The target is a DUF4440 domain-containing protein from Xanthomonadales, and the sequence used may be one domain of it. Its site combines a largely hydrophobic hollow, lined by helices and strands, with the loops around its rim. The binder is a nanobody, numbered sequentially along its chain rather than by an antibody scheme. Every structure and binding verdict here comes from computation, not experiment.

Target sequence: MTTRAEILELERAFWQAMVDQQPTKAAALLPEKASMVSMYGVHHFSPAEYVAMAEQGTARVTGFSFSDEEVFFPIDDVAILTYKVRQNFEVDGKPQEMICFDSTTWAKRDGKWLAAAHTETPAQQGKPA

Starting nanobody: QVQLQESGGGLVQTGGSLRLSCKASGRLSDFKLLAWSRQAPGKQREFVASIISPGDRTYYSGSVKGRFTVSRDNAKETVYLQMNDLKPEDSAVYYCAASKNPFSWGPSFIPDYWGRGTQVTVSS

Structure prediction before any mutation:
Amino acid sequence: MTTRAEILELERAFWQAMVDQQPTKAAALLPEKASMVSMYGVHHFSPAEYVAMAEQGTARVTGFSFSDEEVFFPIDDVAILTYKVRQNFEVDGKPQEMICFDSTTWAKRDGKWLAAAHTETPAQQGKPA
Amino acid sequence: QVQLQESGGGLVQTGGSLRLSCKASGRLSDFKLLAWSRQAPGKQREFVASIISPGDRTYYSGSVKGRFTVSRDNAKETVYLQMNDLKPEDSAVYYCAASKNPFSWGPSFIPDYWGRGTQVTVSS
Repeated sequence: MTTRAEILELERAFWQAMVDQQPTKAAALLPEKASMVSMYGVHHFSPAEYVAMAEQGTARVTGFSFSDEEVFFPIDDVAILTYKVRQNFEVDGKPQEMICFDSTTWAKRDGKWLAAAHTETPAQQGKPA
Repeated sequence: QVQLQESGGGLVQTGGSLRLSCKASGRLSDFKLLAWSRQAPGKQREFVASIISPGDRTYYSGSVKGRFTVSRDNAKETVYLQMNDLKPEDSAVYYCAASKNPFSWGPSFIPDYWGRGTQVTVSS
């Protein structure tokens, strides 16, 4: 398995854990201090905080597909993955779809890759005709 | 189920001030993200300001930074947007939003709860 393929497999495992509603599996891929960066700001959290909060929102990811995936290694133990994601989710049981541009910084520590930082930017919608 | 209701909108002259309020039907302290967004006719909804727990760190869009201040009062279950030095381009429907889980990848950066909005109109 190539190192690029390993990083992509880990990214998919995180998303699949969300789809499967198994937040402990997603949290197992997180370091003690992880970050989420979005248009609303920056959040820092631990795996325990991730699990505690995963059950409280009304949005639930139901599917995803990646495209335009690129991986590079600025140093051997750091991987930067960028990609476009089409995600399906429910808010209060109502299905929705969103396209985002994402990045994840994976860092290897003690032989294990951990998702240290994730950024997500909604793809811009074209103007109505 | 938490409901958010904005108030305090209205008509104001250029250079004027307004304070928007957003009352929550539940416990405001349960939310890790509280935010304001706005939508002008024919435009996409855009981010205005947020306040993030713990620590009440605030973030602002470039178009409002230095003029607007977001804050919260957990005892009153209310989040505020103080808007100073208002300009005609600030005219929009303003929406309050909240999230309990902004940490997740995917849609969790989208707030879980949205208010119905309050109109702000800034005249020349």

In the starting design, CDR3 supplies most of the interface. Its W105 sits among target F14, W15, M18 and H118, while F103 lies against target H43, F45, E49, Y50 and M53. Binder L33, A35, F47 and P111 gather around target Y40. All mutations are in the binder, and each candidate is built on the incumbent, the best design so far.

The first candidate, with S104→N and F109→N in CDR3, should bind more avidly than the starting design. S104 only grazes the target, whereas N104 rests against target M18 and Y50 and hydrogen-bonds to Y50. F109 lies across a patch including target M36, M98 and P122; N109 gives up much of it but hydrogen-bonds to the backbone of target M39 and E120. Amides may suit these spots because polar partners are within reach, though their separate contributions are unknown. Both mutations are carried forward.

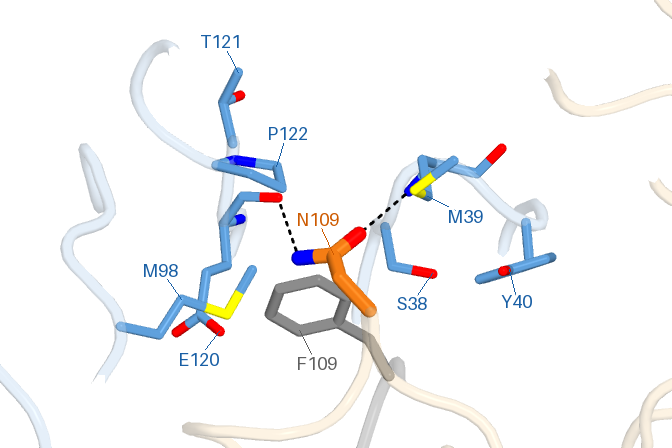
F109→N near target M39, E120 and P122, with the old side chain gray, the new one orange and target residues blue. The close-ups each come from a single predicted structure, whose polar contacts are dashed; the text counts only contacts that most of the models share.

In silico, affinity with P102→A and W105→L in CDR3 declines sharply relative to the incumbent. No reliable pose emerges, so there are no new contacts to read. Leucine probably cannot fill the space of the tryptophan, and alanine loosens the loop where proline touches target H43. Neither mutation is kept.

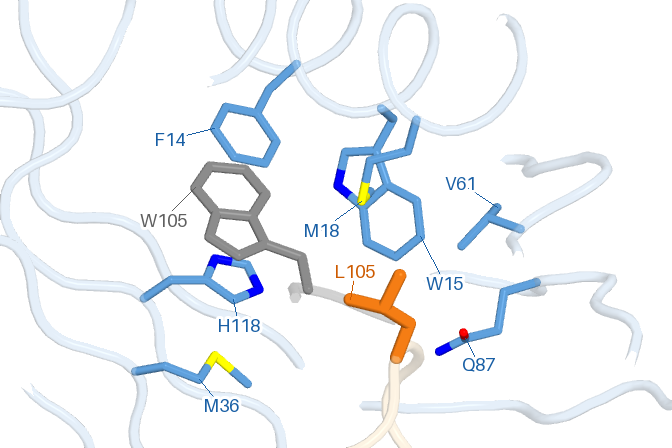
W105→L, laid onto the incumbent's pose, among target F14, W15, M18 and H118.

Set against the incumbent, W105→F alone is predicted to bind more weakly. The phenyl ring keeps target F14, T104, A115 and H118 and reaches L30, F45 and A117, but leaves E11, W15 and M18. Binder G106 and N109 also lose hydrogen bonds, to target E120 and M39 respectively. The hollow seems to need the full span of an indole, and W105 stays.

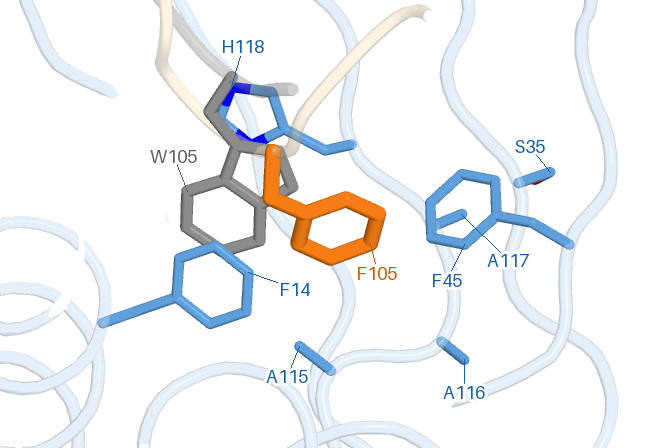
W105→F beside target F14, F45, A115 and H118.

The binder with D112→Y, late in CDR3, should bind less avidly than the incumbent. Aspartate hydrogen-bonds to target T58; tyrosine instead leans on target A59 and V91, while binder P107 loses target A59 and binder N109 loses its bond to target M39. The added hydrophobic contact apparently does not repay these losses, so D112 remains.

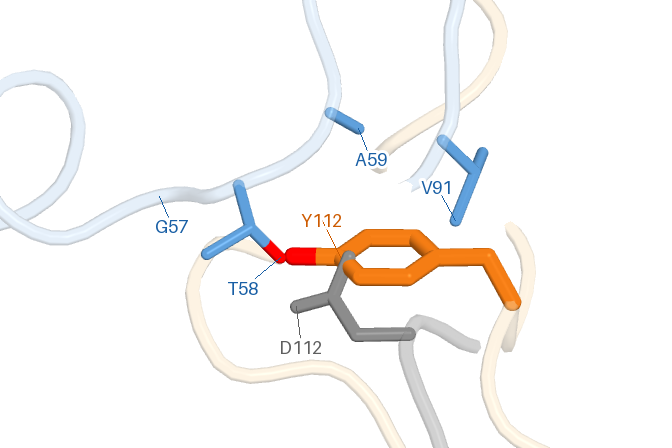
D112→Y near target T58, A59 and V91.

Modelled affinity for G106→Y with S108→R, both in CDR3, falls far below the incumbent's. In the incumbent, the G106 backbone bonds to target E120 and S108 touches target M36. The candidate cannot be placed with confidence, plausibly because two large side chains do not fit so close to W105. It is dropped.

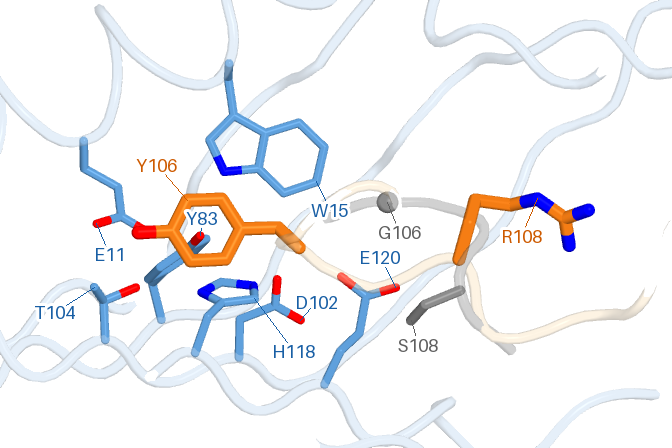
G106→Y and S108→R, laid onto the incumbent's pose, near target W15, H118 and E120.

With I110→V and P111→V in CDR3, the candidate is predicted to bind tighter than the incumbent. Their partners do not change: target F89 and M98 for position 110, and target Y40 for 111. Nearby, however, binder S108 now bonds to target E120 through both backbone and side chain, replacing the bond from G106, and binder W105 gains target W106. The valines may let the loop settle better while preserving hydrophobic contact. This becomes the incumbent.

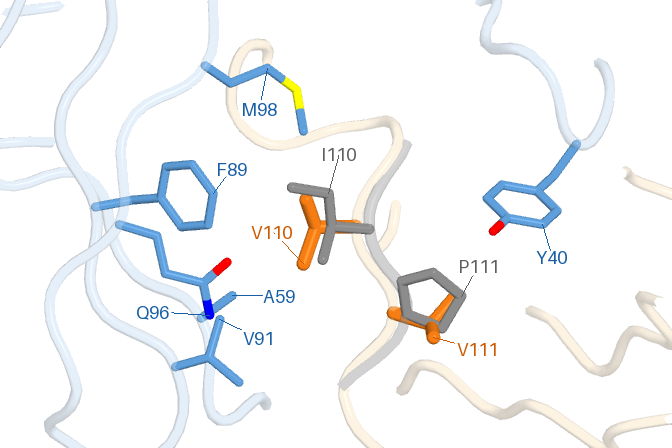
I110→V and P111→V with target Y40, F89 and M98.

A binder carrying L33→I in CDR1 and G106→R in CDR3 should bind far less avidly than the incumbent. I33 keeps target Y40 and adds H43, and R106 presses on target M18 and V61, which glycine only brushes. Binder I52, K100 and F103 each lose a contact. A bulky charge in these mostly nonpolar surroundings is the likelier problem, and both mutations are discarded.

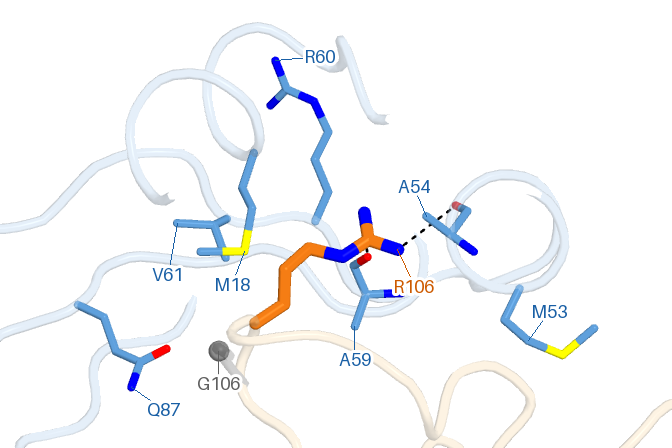
G106→R near target M18, V61 and Q87.

In silico, N101→L in CDR3 lowers affinity greatly relative to the incumbent, and no dependable pose is found. N101 lies against target M53 and hydrogen-bonds to its backbone. Leucine is similar in size but cannot make that bond, which suggests that the amide helps position the loop. N101 is retained.

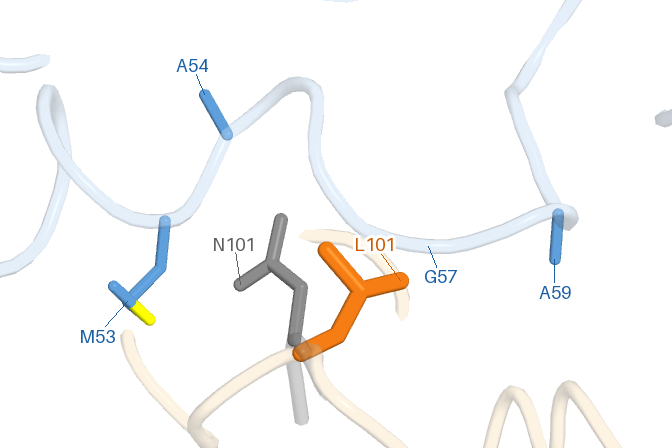
N101→L, laid onto the incumbent's pose, near target M53, A54 and G57.

Against the incumbent, G106→A with S108→T is predicted to bind much more weakly. A106 meets target W15, and T108 preserves both bonds to target E120 while trading target M36 for P122. Yet binder N104 loses target M18 and its bond to Y50, and binder W105 loses target E11. Even two added methyl groups seem enough to disturb the loop's seating, so neither is kept.

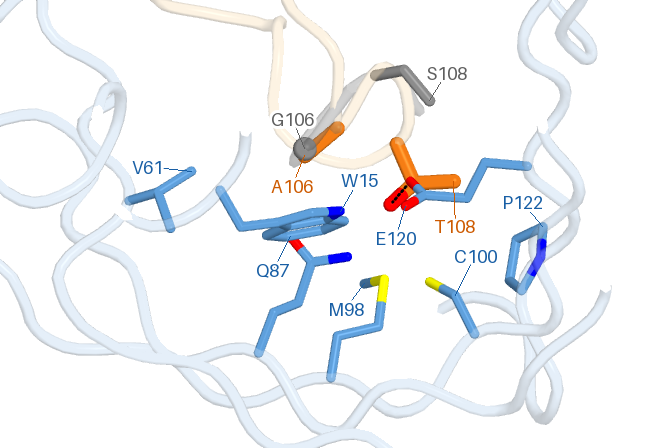
G106→A and S108→T near target W15, E120 and P122.

The binder with F103→R in CDR3 should bind more avidly than the incumbent. Arginine gives up the phenyl ring's packing on target H43, F45, E49 and Y50, keeps M53, and bonds to H43 through its backbone. The pose shifts: binder K32 forms a salt bridge with target E49, binder N104 bonds to target H43, and binder N101 switches its bond from target M53 to Q56. The benefit probably lies in this rearranged polar network, since the arginine makes no salt bridge itself. R103 is carried forward.

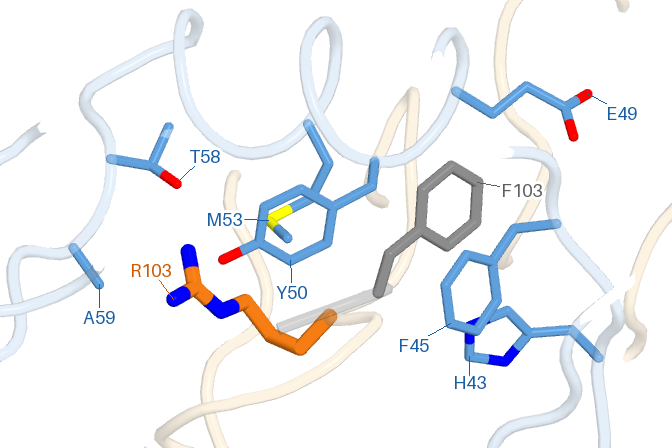
F103→R near target H43, F45, E49 and M53.

Computed affinity with Y59→R in CDR2 and V110→P in CDR3 drops steeply from the incumbent's, leaving no trustworthy pose. Y59 covers target G41 and V42 and bonds to the V42 backbone, while V110 touches target A59 and F89. Losing the ring or constraining the loop with proline could each be responsible. The incumbent stands.

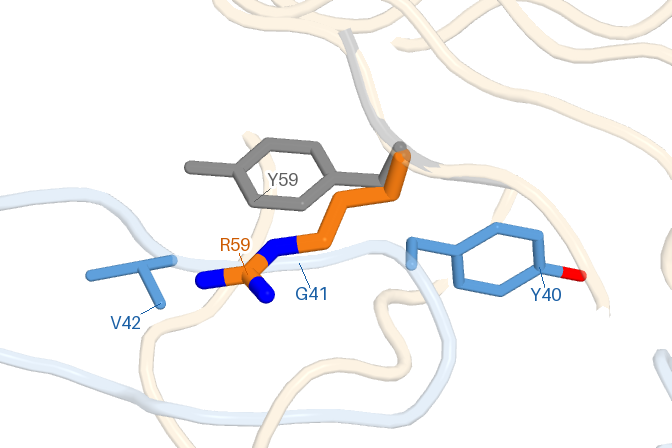
Y59→R, laid onto the incumbent's pose, beside target Y40, G41 and V42.

With P107→A and S108→G in CDR3, the candidate is expected to bind more weakly than the incumbent. A107 still touches target F89 and adds a backbone bond to target Q87, but G108 keeps only the backbone bond to target E120. Binder N109 also swaps its bond from target Y40 to M39. The missing hydroxyl and a floppier loop are plausible costs, and the pair is dropped.

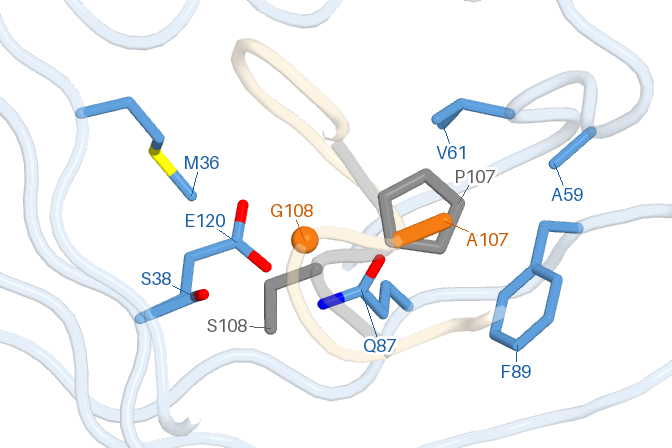
P107→A and S108→G near target Q87, F89 and E120.

The binder with R103→Q and G106→T should bind far less avidly than the incumbent. Q103 rests on target M36, F45 and M53, and T106 on target W15, M18 and V61. Despite this extra packing, the links to target E49, Q56 and H43 that arrived with R103 are lost. That likely explains the outcome, though either mutation could be the trigger. Neither is kept.

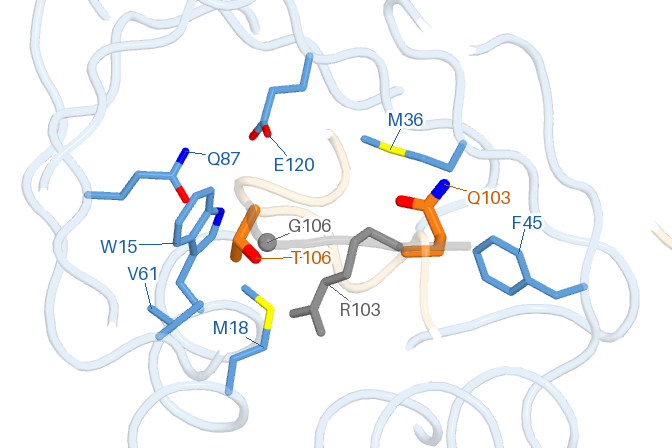
R103→Q and G106→T among target W15, M18, M36 and F45.

In silico, Y59→I in CDR2 with N101→V in CDR3 has far lower affinity than the incumbent, and its pose is unresolved. Neither branched hydrocarbon can reproduce the original side chain's hydrogen bond, from Y59 to target V42 or from N101 to target Q56. This fits the earlier substitutions at both positions, and the incumbent is unchanged.

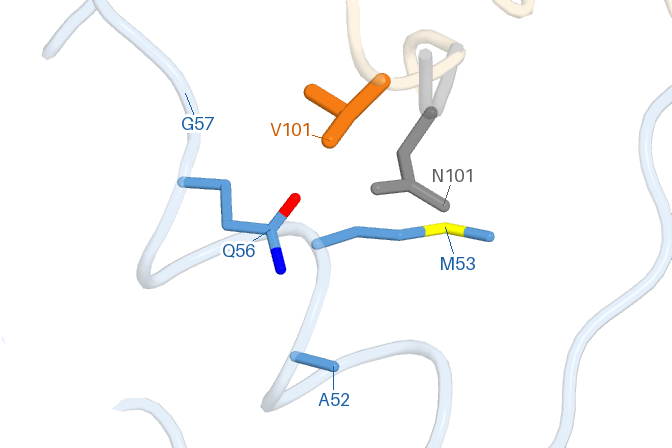
N101→V near target A52, M53 and Q56.

Compared with the incumbent, N104→G with P107→K in CDR3 is predicted to bind much more weakly. N104 bonds to target H43 and packs against F45, Y50 and M53, whereas glycine hardly reaches the target. K107 leaves target F89 for A59, V61 and Q87. The links from binder K32, N101 and R103 to target E49, Q56 and H43 also vanish, which the new contacts apparently cannot offset. Both mutations are set aside.

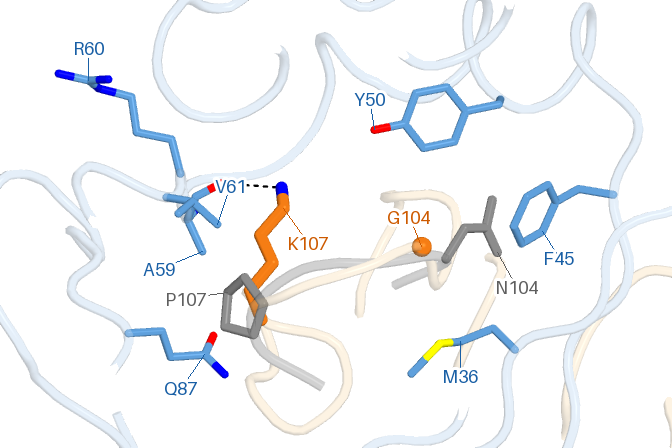
N104→G and P107→K near target F45, Y50, A59 and V61.

A binder with L33→F in CDR1 and V111→A in CDR3 should bind far less avidly than the incumbent. F33 still touches target Y40, but A111 no longer does. Binder A35 also loses Y40, and binder N109 exchanges its bond to that residue for simple packing. The cluster around this tyrosine seems sensitive to side-chain size, so L33 and V111 stay.

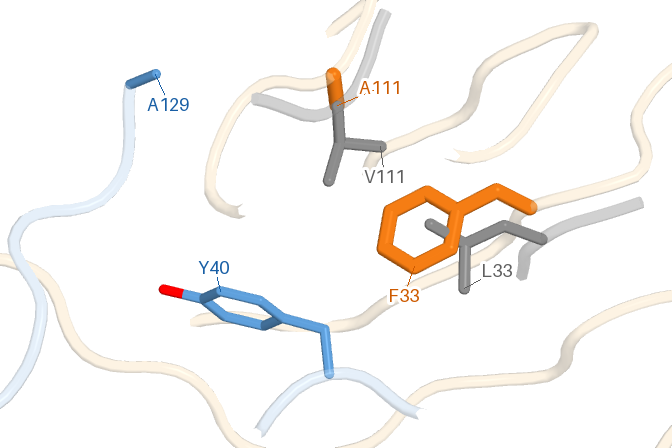
L33→F and V111→A with target Y40 and A129.

Modelled affinity for N101→D with G106→S declines sharply relative to the incumbent, and no convincing pose is obtained. Aspartate replaces the amide that bonds to target Q56 with a charge that cannot donate a hydrogen bond, and serine adds bulk near target W15 and M18. Either could be the cause, and neither is adopted.

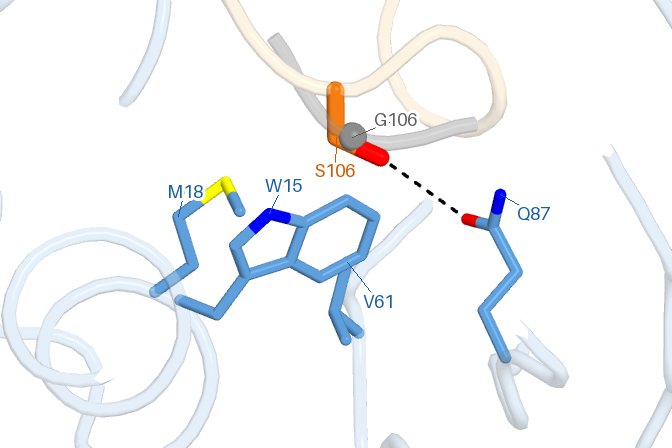
G106→S near target W15, M18, V61 and Q87.

On its own, S108→N is predicted to bind much more weakly than the incumbent. Asparagine touches target M36, S38 and E120 but loses both of serine's hydrogen bonds to E120. The larger amide presumably cannot match the geometry of the short hydroxyl, so S108 stays.

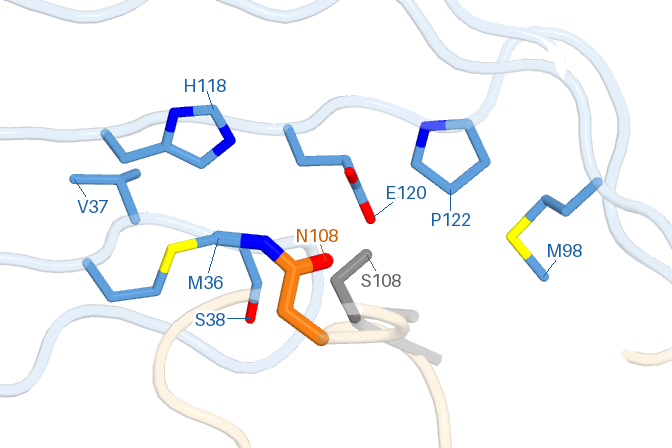
S108→N near target M36, S38 and E120.

The best design overall carries F103→R, S104→N, F109→N, I110→V and P111→V, all in CDR3. It is predicted to bind far better than the starting design, with a confidently modelled interface. In it, binder N109 bonds to target Y40 and joins framework R45, F47 and W114 in holding the target's tail, from G126 to A129.

Final nanobody: QVQLQESGGGLVQTGGSLRLSCKASGRLSDFKLLAWSRQAPGKQREFVASIISPGDRTYYSGSVKGRFTVSRDNAKETVYLQMNDLKPEDSAVYYCAASKNPRNWGPSNVVDYWGRGTQVTVSS

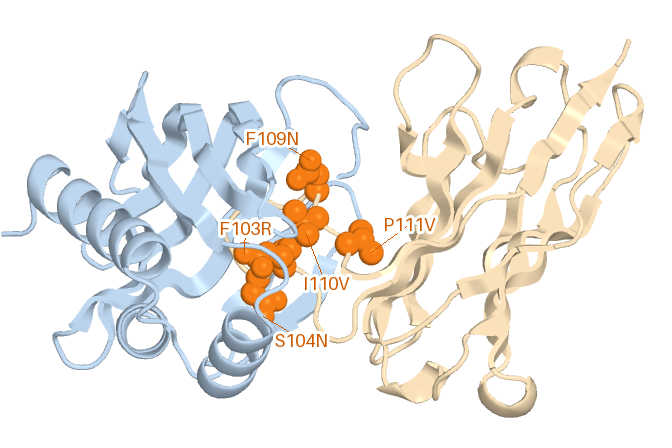
The whole final complex, with the target pale blue, the binder pale orange and side chains that differ from the start as orange spheres.

For this target, the predictions favor tryptophan at binder position 105, filling the hollow at target F14, W15, M18 and H118, and serine at 108, bonded to target E120. They favor glycine at 106 and proline at 107, although those positions were only ever changed alongside another. Around the hollow they favor specific polar contacts: binder N101 to target Q56, R103 and N104 to target H43, K32 to target E49, D112 to target T58, Y59 to target V42, and N109 to target Y40. Medium-sized hydrophobic side chains suit binder positions 33 and 111, against target Y40, and 110, against target F89. The changes to avoid are shrinking W105, crowding 106 or 108, removing the amide at 101, and trading the hydrogen bonds at 108 or 112 for extra packing.